How do you grip a protein surface where greasy side chains sit right beside positive charges? This site on a DUF3703 domain-containing protein from Comamonadaceae offers methionine, leucines and aromatic rings, interspersed with arginines. A binder has to cover the nonpolar parts while leaving those charges access to water or a polar partner.

The target: MTTRHDPATAYRRLIDRLPETAGNADACWRLLMAAHVVGQAELRLHWDSHVRMLRQARTERDWREATGQLMRLALVPLGHLLGRLPAGNVGRATVSAFAPMAPPPPVAALVRWATGG

The starting design, a 64-residue minibinder: DDDDDDDDKKKKLIKIILKIWLFFVVKVLTKYLKKRGDDEDDIAIKQLNKQLFKFIKEIDFIFR

Structure prediction before any mutation:
Amino acid sequence: MTTRHDPATAYRRLIDRLPETAGNADACWRLLMAAHVVGQAELRLHWDSHVRMLRQARTERDWREATGQLMRLALVPLGHLLGRLPAGNVGRATVSAFAPMAPPPPVAALVRWATGG
Amino acid sequence: DDDDDDDDKKKKLIKIILKIWLFFVVKVLTKYLKKRGDDEDDIAIKQLNKQLFKFIKEIDFIFR
């Protein structure tokens, strides 16, 4: 029997693993991308996911990612007001802010783990 | 016919709203960053404008 966690619980499960990624930016970003996928439909979680991505981008001094995250933060309220929340979107500055997508397999695996497994 | 016109008008309206909002956000952020005067803020301002143009192009494509 598969236990399904609500979005807030799935989000918390992913965020609680961030300390395990110390020194491994790729692992950190996979967790953050999965957190964006599971949290996108809830305004509070969606906003928090982009704040965390902005922090990580600033830590890495990745100005392209950081400014992309600022733009996405500005779009969060409008996305929720307009009902335009692209399914599966991972939230990175390297992907479209408007297009649905299939998360990359490592991210999809984290989403499945966080939600029920 | 009226339903088709309404969908086109909604797409045009969403496109306009998104563009105006993003221009406003970039203007406000640029003013804030210029007020601070850090060298890294100049890099951030240039990247914001690049992001704006990228978003404008995507909005035109998605809502074509």

Every structure and outcome here is a computer prediction, with nothing measured in the lab.

The binder's first helix lays nonpolar side chains along target M71, A74, L75, L78 and L82. Its second runs from target R61 and W63 to a loop carrying F98. Each mutant is compared with the baseline, the best design so far.

Is F55D with I59V a gain-of-affinity pair?

Result: No, predicted affinity falls. On the second helix, binder F55 nestles among target M71, R72, L75, A97 and F98, whereas aspartate reaches only F98. Valine keeps the contact isoleucine makes with target F98, so losing the broad nonpolar ring is the likelier cause.

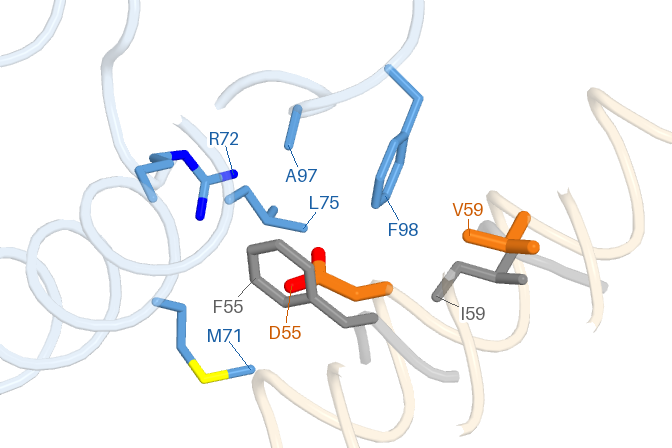
F55D and I59V, with old side chains gray, new ones orange, and target M71, R72, L75, A97 and F98 blue. The close-ups each come from a single predicted structure, whose polar contacts are dashed; the text goes by what most predictions agree on, which may be fewer bonds.

How does K10E with E58D look for binding?

Result: Very poor; predicted binding deteriorates sharply. The shorter aspartate at binder position 58 keeps target F98 but loses the hydrogen bond to S96. Position 10, on the first helix, has no steady contact either way. These modest differences hardly explain so large a drop.

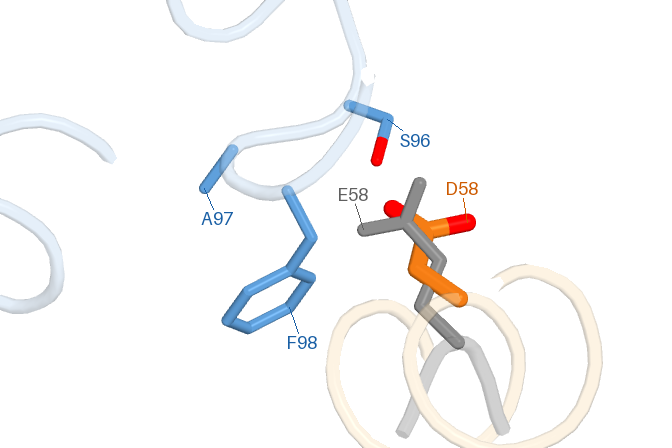
E58D beside target S96, A97 and F98.

What is the expected effect of W21E with E58M?

Result: Expected to diminish binding greatly. The mutant cannot be placed reliably, so its contacts are unknown. In the baseline, binder W21 covers target L78 and hydrogen-bonds to the backbone of A74. Glutamate is ill suited to either job, and methionine is unlikely to preserve the bond to target S96.

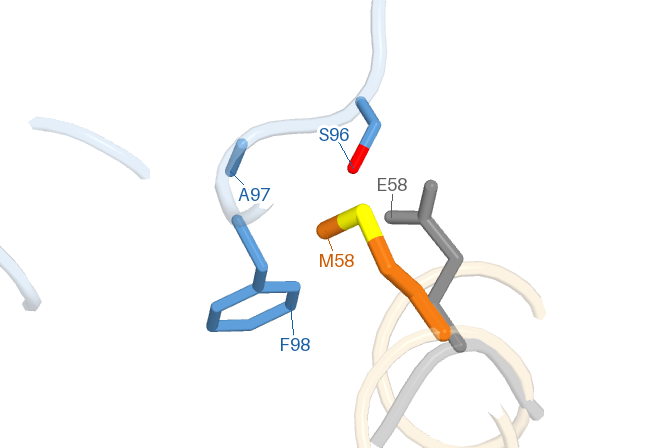
E58M laid onto the baseline's pose, near target S96, A97 and F98.

Do L22W, Q51Y and E58T raise affinity?

Result: No, predicted affinity plunges, and the binding geometry is uncertain. Binder L22 ordinarily rests against target M71 and L75, while Q51 lies close to target T67 and G68 and hydrogen-bonds to the backbone of R64. Bulky rings may not fit those spaces.

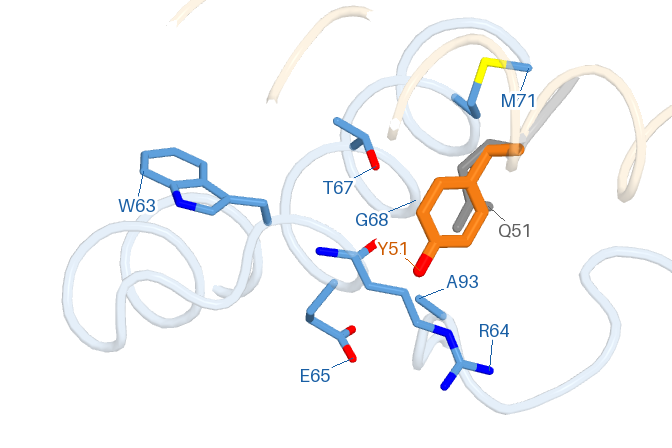
Q51Y overlaid on the baseline's pose, with target residues including R64, T67 and G68.

How do I43E, E58D and I62A look for binding?

Result: Promising: predicted binding improves, and this becomes the baseline. Binder E43 still leans on target W63, and A62 settles against target F98, which isoleucine only grazed. D58 touches target S96 and F98 without the earlier hydrogen bond, and binder K54 loses its bond to the backbone of target A93. Extra negative charge may suit this arginine-rich site, but no single change can take the credit.

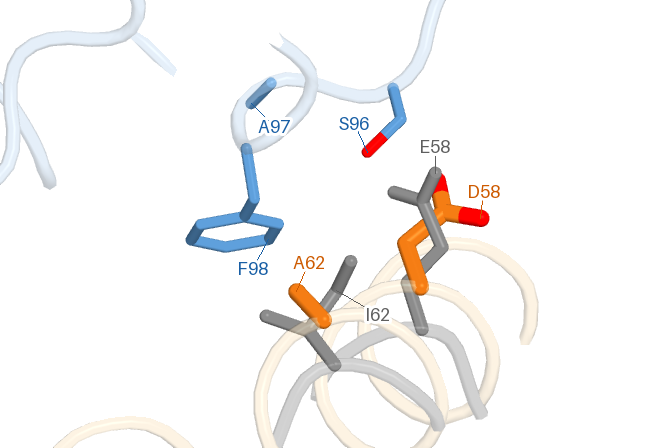
E58D and I62A beside target S96, A97 and F98.

What should we expect from F55N with I59Q?

Result: Much weaker predicted binding, with no dependable model of the complex. Both baseline side chains touch target F98, and binder F55 also covers target M71 and L75. Polar amides are probably poor substitutes on such an oily patch.

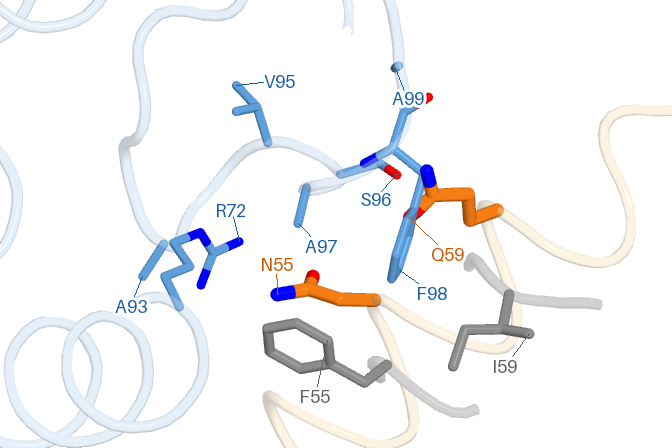
F55N and I59Q laid onto the baseline's pose, near target R72, A97 and F98.

Is L29W with E40Q and Q47S a gain-of-affinity combination?

Result: No, computed affinity drops steeply. Neutral glutamine at binder position 40 gives up the salt bridge to target R61 and only skims W63. Serine at 47 trades glutamine's broad contact for hydrogen bonds to target T67 and the W63 backbone, while tryptophan at 29 meets target L70 as leucine does. The lost charge pair plausibly contributes.

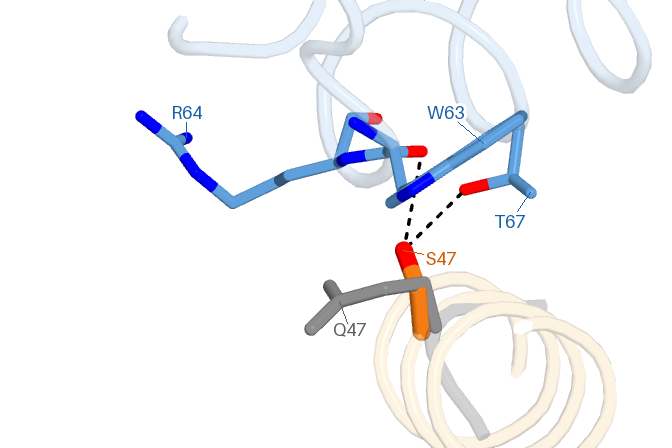
Q47S with target W63, R64 and T67.

How do E40D, Q47V and Q51R look?

Result: Very poor; predicted binding is far weaker, and the new contacts cannot be trusted. In the baseline, binder E40 pairs with target R61, and the two glutamines line the target helix from W63 to G68. Arginine at 51 could be crowded there, or repelled by target R64 and R72.

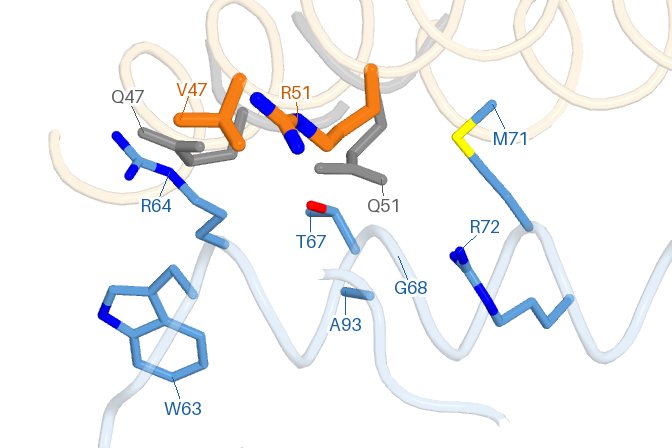
Q51R and Q47V among target residues including R64, T67, G68 and R72.

What is the expected effect of E40D with A44I?

Result: Expected to enhance binding, so both changes join the baseline. Binder D40 preserves the salt bridge to target R61 and the contact with W63. At position 44, alanine only brushed target T67, but isoleucine reaches W63. Added nonpolar contact with that ring is a reasonable explanation, though the changes are not tested separately.

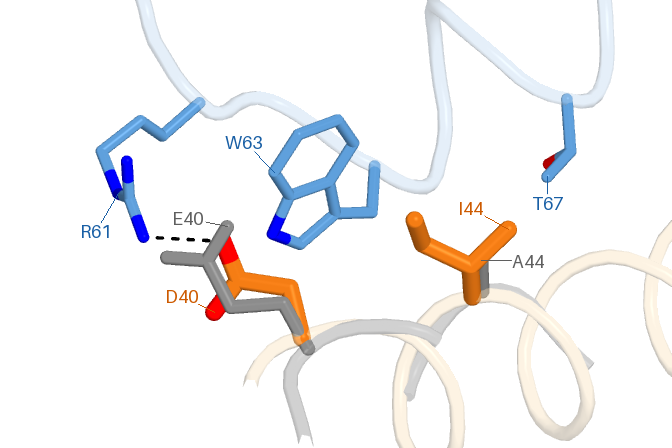
E40D and A44I with target R61, W63 and T67.

Do L33F, Q47V and K50E increase affinity?

Result: No, predicted affinity is about the same, and the baseline stays. Binder F33 gains contact with target L70, and E50 forms a salt bridge to target R64. Valine at 47 keeps target R64 but lets go of W63 and T67, so gains and losses may cancel.

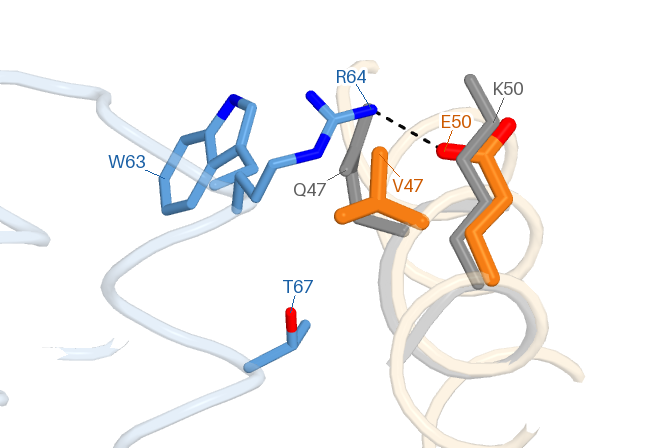
Q47V and K50E beside target W63, R64 and T67.

How do Q47V and K50E look on their own?

Result: Unremarkable, with predicted binding essentially unchanged. The salt bridge from binder E50 to target R64 appears again, as does the narrower reach of valine. Leaving out L33F makes little difference, suggesting that its contact with target L70 adds little.

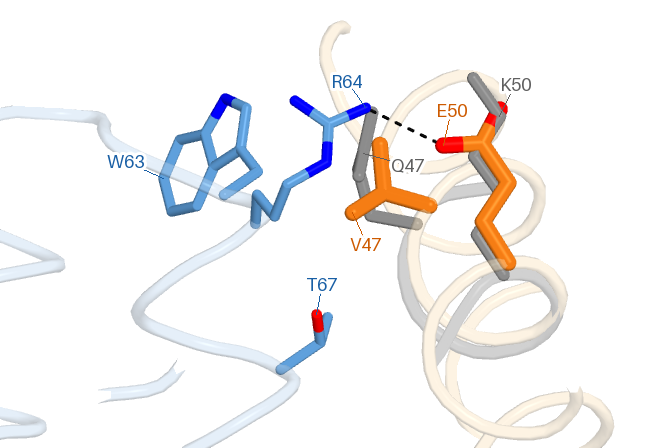
Q47V and K50E near target W63, R64 and T67.

What should D40T, I44F and D58L do to binding?

Result: They are expected to weaken it greatly. Binder F44 spreads across target W63, T67 and L70, but T40 loses both target R61 and W63. Leucine at 58 still touches target S96 and F98, while binder F55 slips off F98. Removing two acids near a positive surface may cost more than the larger ring supplies.

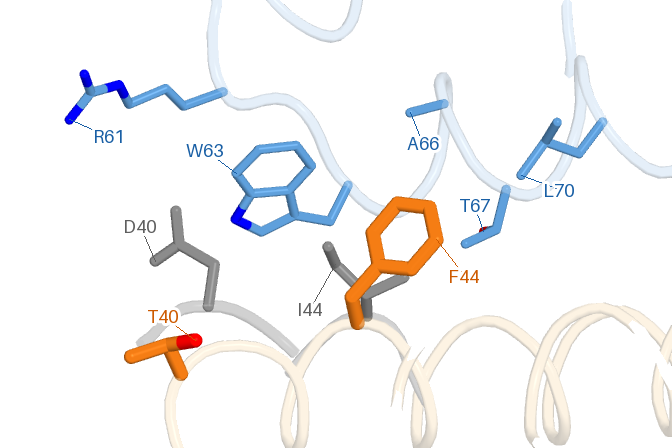
I44F and D40T with target R61, W63, A66, T67 and L70.

Do Q47V, F55D and R64P, the last at the binder's own tail, improve affinity?

Result: No, they reduce predicted affinity. Binder D55 finds a salt bridge with target R72 but gives up the ring's contacts with M71, L75, A97 and F98. Valine at 47 retains glutamine's partners this time, and the tail position has no steady contact before or after. A charge pair apparently does not replace the aromatic ring.

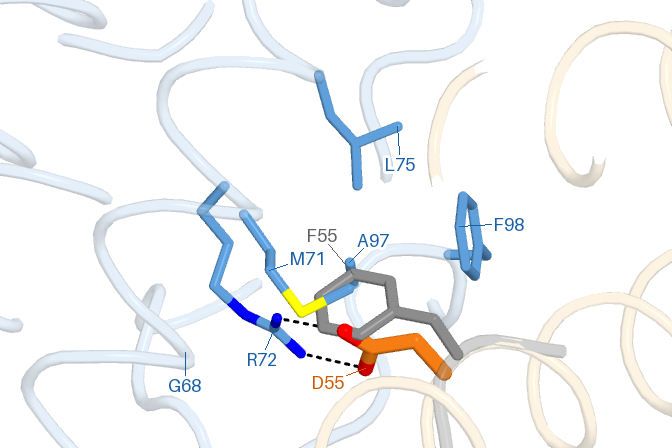
F55D among target G68, M71, R72, L75, A97 and F98.

How does K10E with L33F look for binding?

Result: Unremarkable; modelled binding hardly moves. Neither binder position has a steady partner in the baseline. Now E10 grazes target R84 and F33 meets target L70, with no evident benefit from these peripheral contacts.

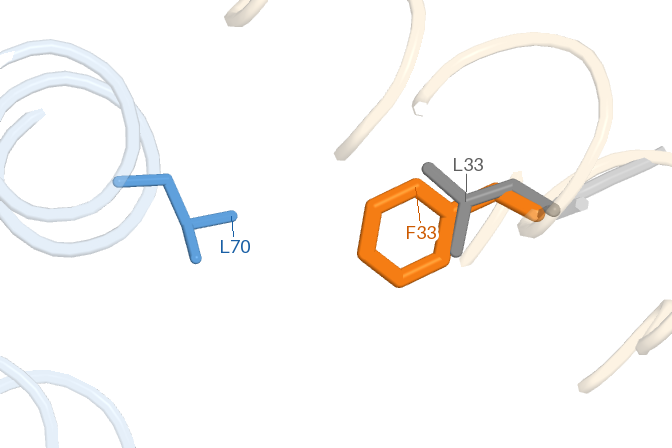
L33F beside target L70.

What is the expected effect of L22Y, Q47H and F63Y?

Result: Expected to diminish binding severely. Binder Y22 adds a hydrogen bond to the backbone of target M71, H47 keeps glutamine's partners, and Y63 loosens the contact with target R84. Despite other new contacts, binder I44, L52 and F55 lose target W63, M71 and L75, respectively. The changes may unsettle the nonpolar fit.

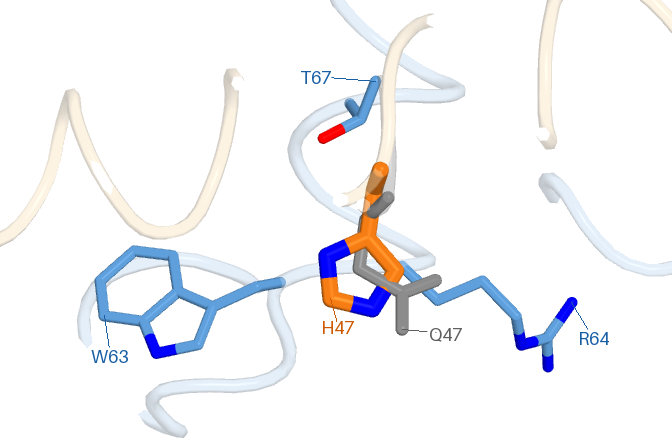
Q47H with target W63, R64 and T67.

Is K10E with K50E a gain-of-affinity pair?

Result: No, computed affinity is roughly unchanged. Where neither lysine has a steady partner, binder E10 only brushes target R84, and E50 makes no lasting salt bridge this time. Negative charge alone seems insufficient. K10E is tolerated again, leaving the earlier large drop with E58D unexplained.

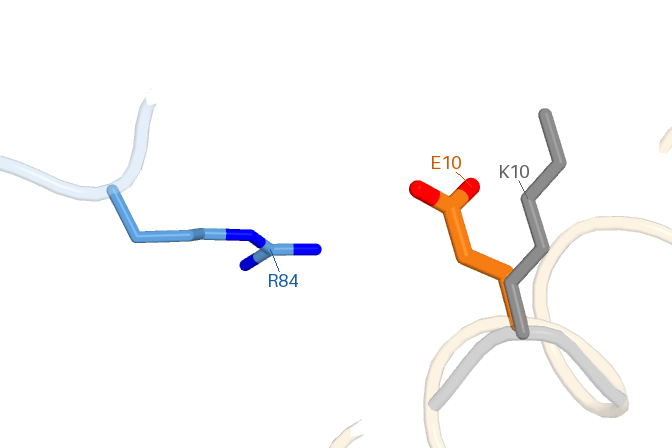
K10E near target R84.

How does L48Q with I59W look?

Result: Very poor; predicted binding falls a long way, and the binder's placement is unresolved. In the baseline, binder L48 sits against target T67 and I59 against target F98. Glutamine may bury an unsatisfied polar group, or tryptophan may be too large.

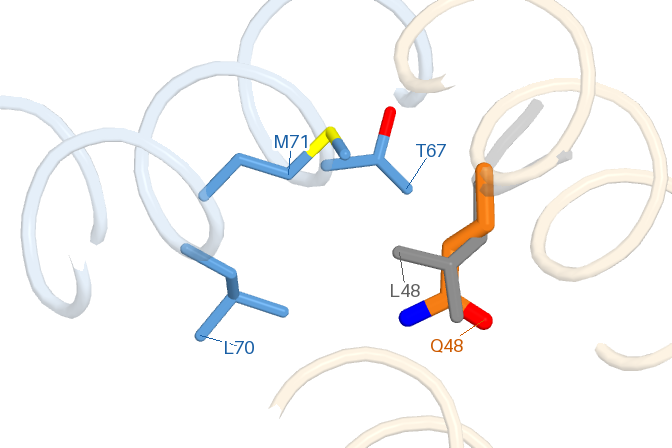
L48Q with target T67, L70 and M71.

What should we expect from I44M, Q47S and D58N?

Result: Weaker predicted binding. Binder M44 keeps target W63 and adds T67, while N58 retains aspartate's neighbours without its charge. S47 hydrogen-bonds to target T67 and the W63 backbone but no longer reaches R64. The lost reach or charge may matter, though the contacts give no clear cause.

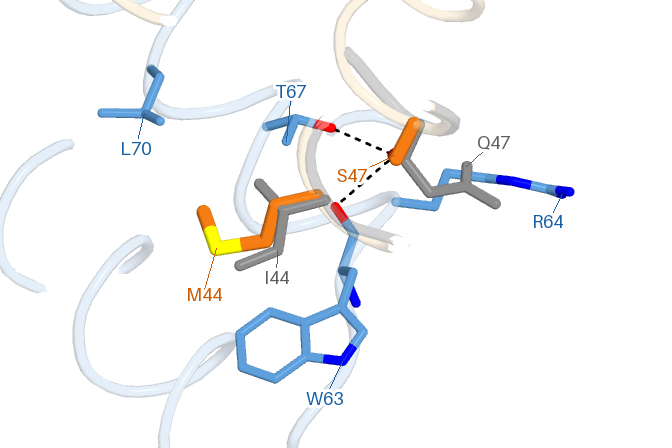
Q47S and I44M with target W63, R64, T67 and L70.

Does Q47E with L52G raise affinity?

Result: No, predicted affinity is far lower. Glycine at binder position 52 nearly abandons target M71, and E47 loses target W63. On the first helix, binder L22 and V26 also come away from M71. Glycine probably leaves a cavity and may destabilize the second helix.

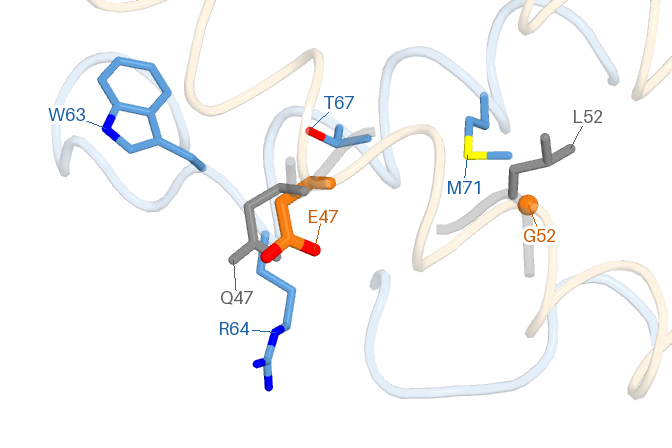
Q47E and L52G with target W63, R64, T67 and M71.

The best design overall carries E40D, I43E, A44I, E58D and I62A. It is predicted to bind far better than the starting design, with a confidently modelled interface.

Its sequence: DDDDDDDDKKKKLIKIILKIWLFFVVKVLTKYLKKRGDDDDDEIIKQLNKQLFKFIKDIDFAFR

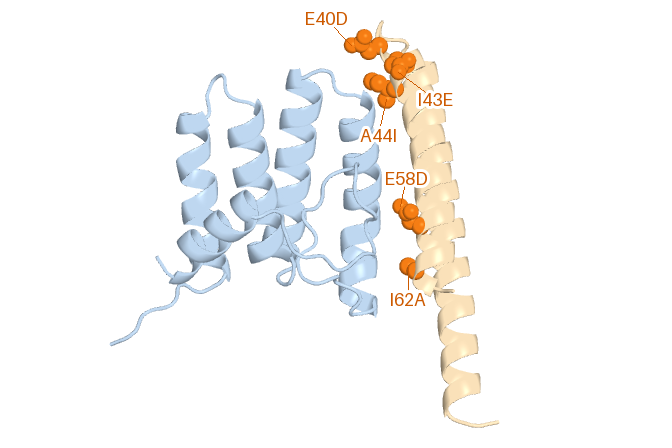
The final complex, with the target pale blue, the binder pale orange and side chains that differ from the start as orange spheres.

So what does this target want? The predictions favor a continuous nonpolar centre. Binder F55 bridges the target's helix and its F98 loop, while binder L22, V26 and L52 surround target M71. Binder W21 covers target L78 and adds a backbone hydrogen bond, and aliphatic side chains at 48 and 59 meet target T67 and F98.

Around that centre, they favor an acid at binder position 40 facing target R61, with glutamate at 43 and isoleucine at 44 against target W63. Glutamines at 47 and 51 line the target helix, although valine at 47 is tolerated alongside K50E. Aspartate at 58 and a small alanine at 62 fit beside target F98.

The predictions disfavor polar replacements for binder F55, glycine at 52, bulkier residues at 22 and 51, and removing the acids at 40 and 58. Those changes all come in combinations, so each warning is an inference. Extra peripheral contacts bring little predicted benefit, and new hydrogen bonds or salt bridges do not appear to make up for a disrupted nonpolar centre.